# Substitutions in a nanobody against a Laribacter PepSY domain-containing protein

The nanobody covers a surface of the Laribacter PepSY domain-containing protein where a helix lies beside β-strands. This patch offers exposed backbone, several hydrophobic side chains and a cluster of lysines and arginines. All structures described here, and every gain, loss or lack of change, come from computation rather than measurement.

Target sequence: MSPAPYAVALLAFSSTPVLADPPATPCTQAPRSEWMSDEKLLTAVRQQGYKLKRFDMERNCAEVEGWNAQGARVELRLDPTSARVVSCKYK

Starting nanobody sequence: EVQLVESGGGLVQAGGSLRLSCVASGITLGSEWLAWYRQPPGNERDWVATIRDGDTDYADSVKGRFTVSRDNAKNTLYLQMNSLEPEDTATYYCWDSGRIIWGQGTLVTVSS

At the start, binder S97, T50 and Y37 hydrogen-bond to the backbone of target strand residues L52, K53 and F55, respectively. Binder I100 rests against E39, L42 and R46 of the target helix. Salt bridges join binder E32 to target K51 and binder D57 to target K53.

## Step 1: W95→F + G98→D

This pair of CDR3 substitutions scores above the starting design and is carried forward. Binder W95 lies against target L52 and F55, whereas the smaller F95 ring meets L42 on the helix. D98 keeps the backbone hydrogen bond that glycine makes to target R46, and binder E32 loses its salt bridge with target K51. This step alone cannot apportion the gain between the two substitutions.

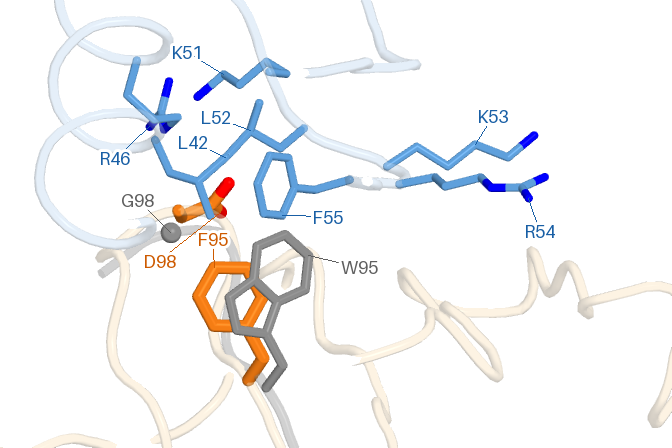
W95→F + G98→D, with old side chains in gray, new ones in orange and target residues, including L42, R46, L52 and F55, in blue. These views use one predicted model apiece and draw its polar contacts as dashes; the text counts only contacts that most of the models share.

## Step 2: T50→I

Predicted binding is improved by T50→I in CDR2, and the substitution is kept. Isoleucine stays against target K53 but cannot make threonine's hydrogen bond to its backbone. Binder framework residue W47 now bonds to that backbone instead, which may allow a nonpolar contact with the lysine at little cost.

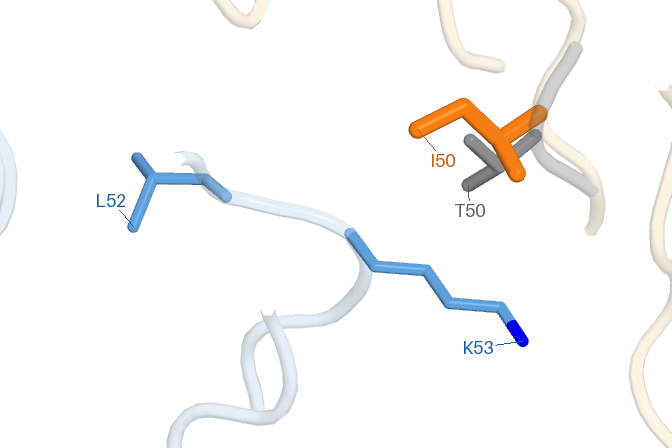
T50→I beside target L52 and K53.

## Step 3: S97→E

S97→E in CDR3 scores far below the best design so far. Serine hydrogen-bonds to the backbone of target L52, while the glutamate variant cannot be placed reliably on the target. A long, charged side chain probably fits poorly so close to the strand.

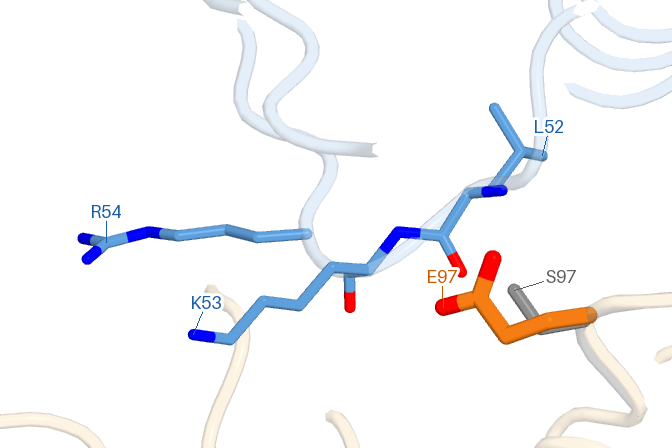
S97→E laid onto the earlier design's pose, with target L52, K53 and R54.

## Step 4: S97→R + D98→A

With S97→R + D98→A, predicted binding is greatly reduced. The original CDR3 residues hydrogen-bond to target L52 and R46, and the variant yields no dependable complex to compare. Arginine may crowd the strand, and both substitutions make the loop more positive near a basic surface, but their effects are not separated.

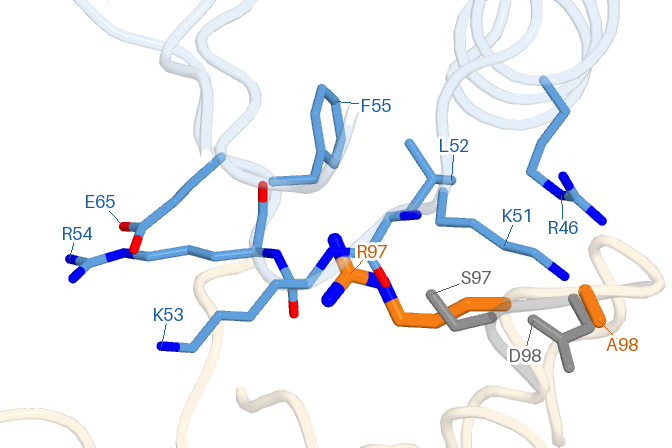
S97→R + D98→A superimposed on the earlier design's pose, with target residues including R46, K51, L52 and K53.

## Step 5: I50→Y

The I50→Y variant scores below the best design so far, so isoleucine stays. Tyrosine retains the contact with target K53 and also reaches W67. Elsewhere, binder S97 gains a backbone hydrogen bond to target R46, and binder D98 gains salt bridges with target R46 and K51. These apparently favorable contacts do not explain the decline.

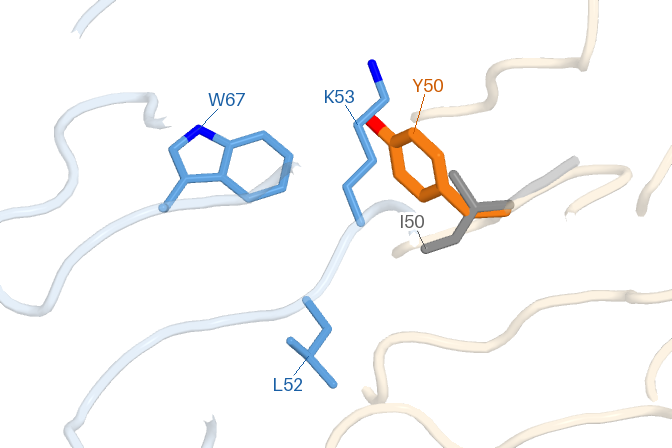
I50→Y with target L52, K53 and W67.

## Step 6: S97→L

S97→L sharply reduces predicted binding. Leucine presses against target L52 and K53, but serine's hydrogen bond to the L52 backbone is gone. Binder W47 also loses its hydrogen bond to target K53, and binder D57 its packing there, suggesting that the added bulk disturbs the fit along the strand.

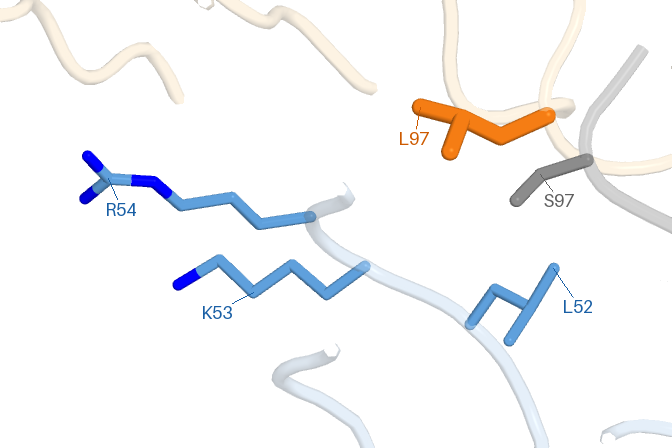
S97→L with target L52, K53 and R54.

## Step 7: S97→V

S97→V scores far below the best design so far. Valine contacts target L52 and makes a backbone hydrogen bond to R46, but loses the bond to the L52 backbone. Binder W47 exchanges its hydrogen bond to target K53 for one to target D56. Even a modest nonpolar side chain seems a poor replacement for the small, polar serine, which is retained.

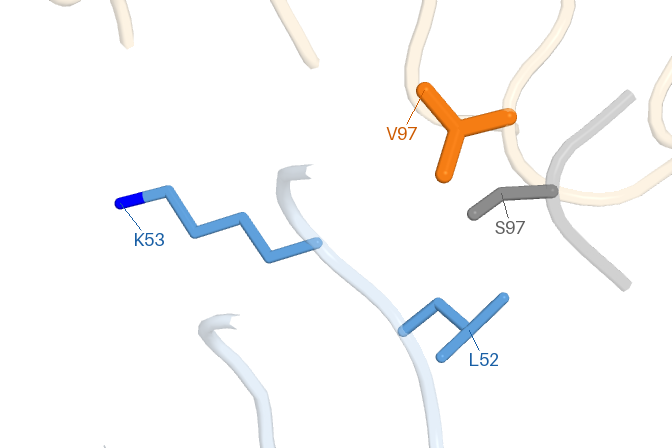
S97→V next to target L52 and K53.

## Step 8: D98→G

The reversion D98→G greatly reduces predicted binding and is not kept. Aspartate's backbone hydrogen bond to target R46 is also available to glycine in principle, yet the variant's position on the target is uncertain. Aspartate therefore matters in this background, perhaps by restraining the loop or by complementing the nearby positive charge.

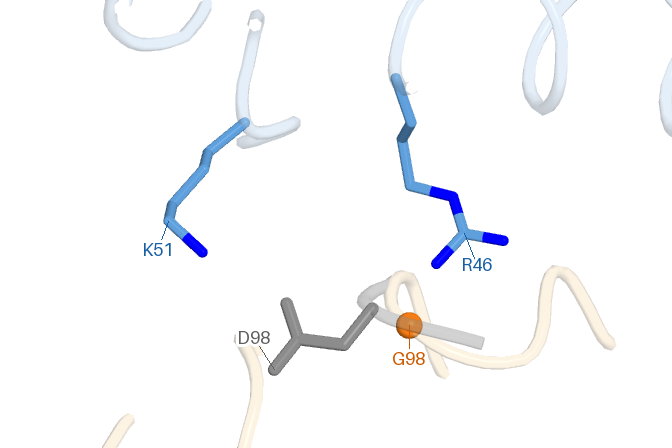
D98→G with target R46 and K51.

## Step 9: D57→E

D57→E in CDR2 scores far below the best design so far. Glutamate preserves the salt bridge with target K53, but no longer packs against it and comes close to the negative charge of target E65. Repulsion may contribute, although other contacts also rearrange: binder S97 replaces W47 in bonding to the target K53 backbone, and binder I100 loses touch with target E39.

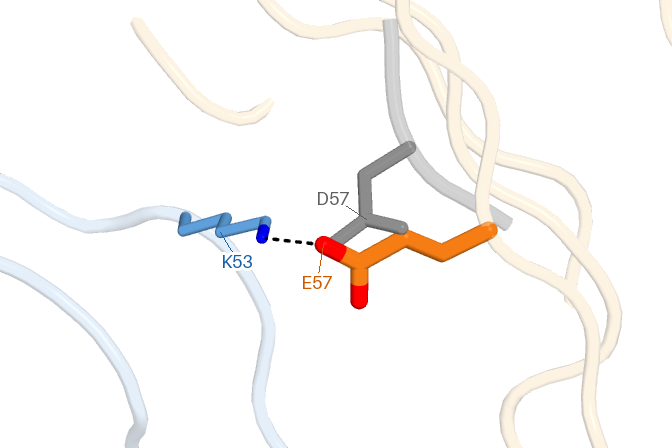
D57→E beside target K53.

## Step 10: W33→V

W33→V in CDR1 improves predicted binding and is carried forward. Tryptophan lies against target W67, whereas valine only grazes target L52. Binder I50 and R52 now meet W67, and binder D98 forms a salt bridge with target K51. The benefit appears indirect, with removal of the large ring letting other residues settle onto the target.

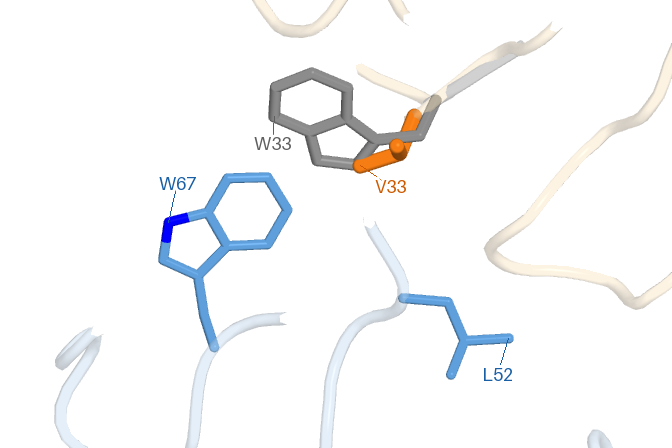
W33→V with target L52 and W67.

## Step 11: L29→F

Predicted binding is essentially unchanged by L29→F, and leucine stays. Neither side chain at this CDR1 position makes a lasting contact with the target, which probably accounts for the indifference.

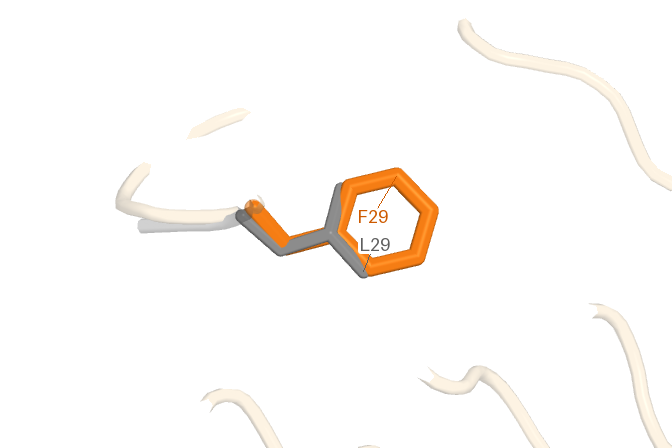
L29→F, with no target residue near enough to be drawn.

## Step 12: I100→V

I100→V in CDR3 scores about level with the best design so far and is not adopted. The shorter valine still covers target E39 and L42 but no longer reaches R46. Binder F95 gains contact with target L52 while binder W102 loses its packing against target E39, so the small shifts may cancel.

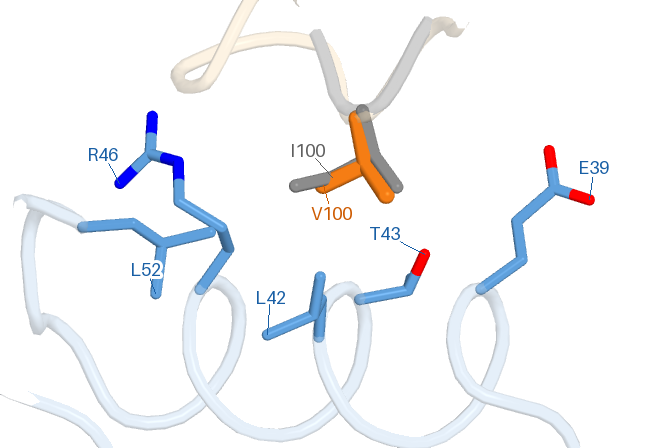
I100→V with target E39, L42, T43, R46 and L52.

## Step 13: D98→N

With D98→N, predicted binding is greatly reduced, and aspartate stays. Asparagine is similar in size and keeps the backbone hydrogen bond to target R46, but cannot form the salt bridge with target K51. That lysine now lies near the like charge of binder R52, and binder I50 parts from target W67. Together with the glycine result, this points to a need for negative charge at position 98.

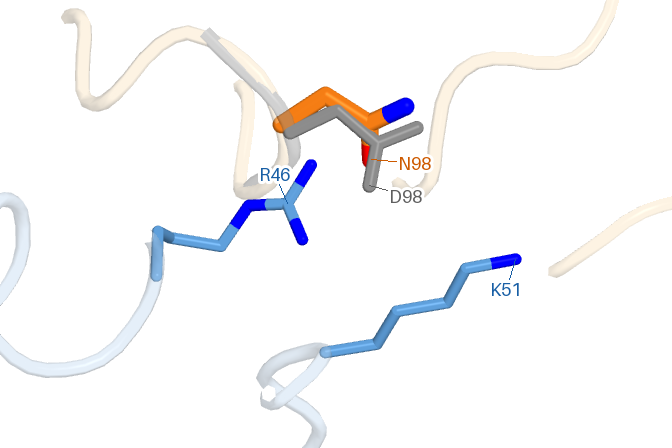
D98→N near target R46 and K51.

## Step 14: I50→S + D57→F

The CDR2 pair I50→S + D57→F scores above the best design so far, and both are kept. Serine gives up isoleucine's contact with target W67, remains against K53 and hydrogen-bonds to its backbone. Phenylalanine forfeits the salt bridge with target K53 but lies against both K53 and W67. Binder R52 and D98 add packing against target K51 and R46, respectively, and binder S97 regains its bond to the target L52 backbone.

The two positions plausibly share the work, with a small hydroxyl serving the strand and an aromatic ring covering the lysine's carbon chain and the tryptophan. Neither substitution is tested alone, so the credit belongs to the pair.

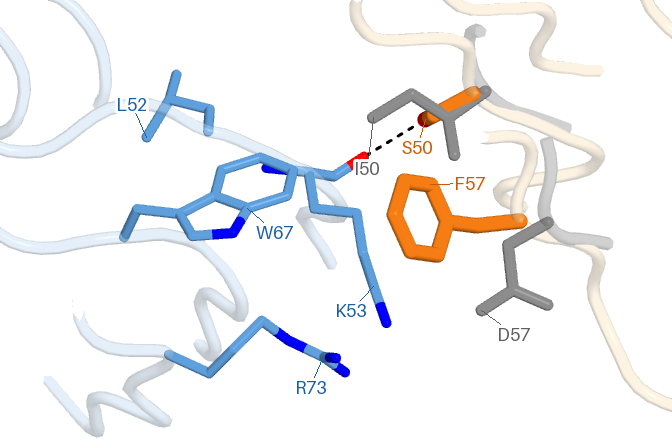
I50→S + D57→F with target L52, K53, W67 and R73.

## Step 15: I100→V

In the new background, I100→V leaves predicted binding about the same, and isoleucine is retained. Valine again keeps target E39 and L42 and loses R46, suggesting that this last contact contributes little.

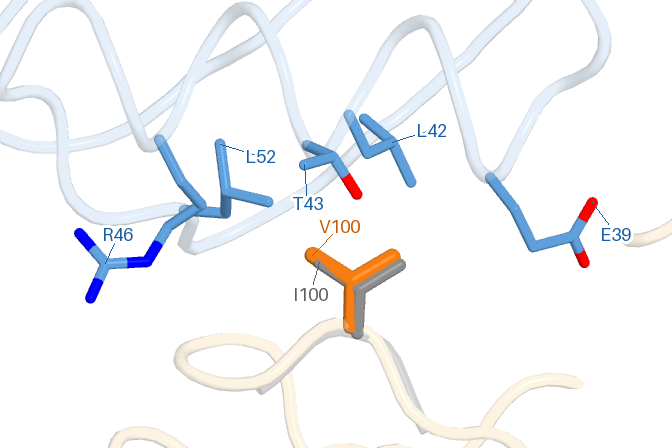
I100→V among target E39, L42, T43, R46 and L52.

## Step 16: S31→D

S31→D in CDR1 scores on a par with the best design so far and is not kept. Both residues only brush target K51, and aspartate forms no salt bridge. A complementary charge seems to add little from so peripheral a position.

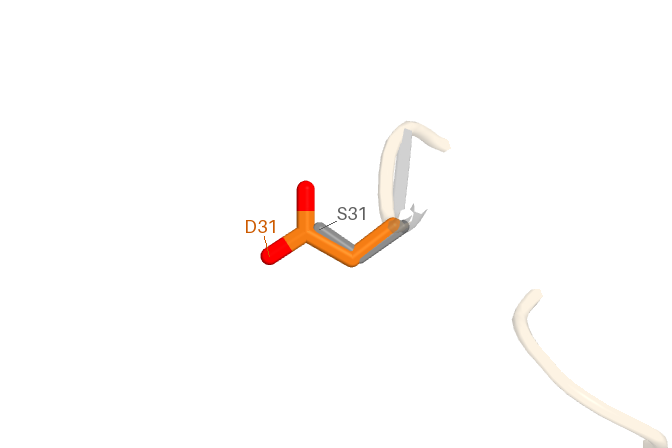
S31→D, with no target residue within drawing range.

## The design with W33→V + T50→S + D57→F + W95→F + G98→D

The best design overall comes from step 14. It scores far above the starting nanobody, and its interface is predicted with confidence.

Final nanobody sequence: EVQLVESGGGLVQAGGSLRLSCVASGITLGSEVLAWYRQPPGNERDWVASIRDGDTFYADSVKGRFTVSRDNAKNTLYLQMNSLEPEDTATYYCFDSDRIIWGQGTLVTVSS

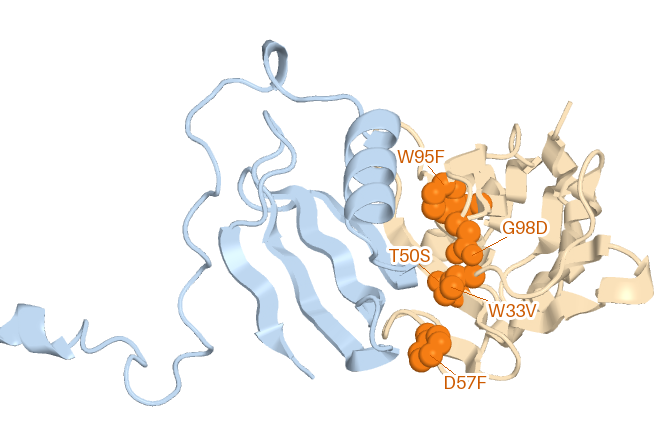
The whole final complex, with the target in pale blue, the binder in pale orange and side chains that differ from the start as orange spheres.

The predictions favor a binder that hydrogen-bonds along the target's strand backbone, with S97 to target L52, W47 and S50 to target K53, and Y37 to target F55. They also favor aspartate at binder position 98, lying against target R46 and pairing with K51. Over target K53 and W67, the preferred combination is a small polar residue at binder position 50 and an aromatic one at 57, in a design where valine at 33 appears to leave room for binder R52. The target helix is covered by nonpolar binder residues: F95, W102 and either isoleucine or valine at 100.

The predictions disfavor replacing binder S97 with a bulkier side chain, whether charged or nonpolar, and removing the charge at 98. In the backgrounds tried, they also disfavor tyrosine at 50 and glutamate at 57, where the longer acid approaches target E65.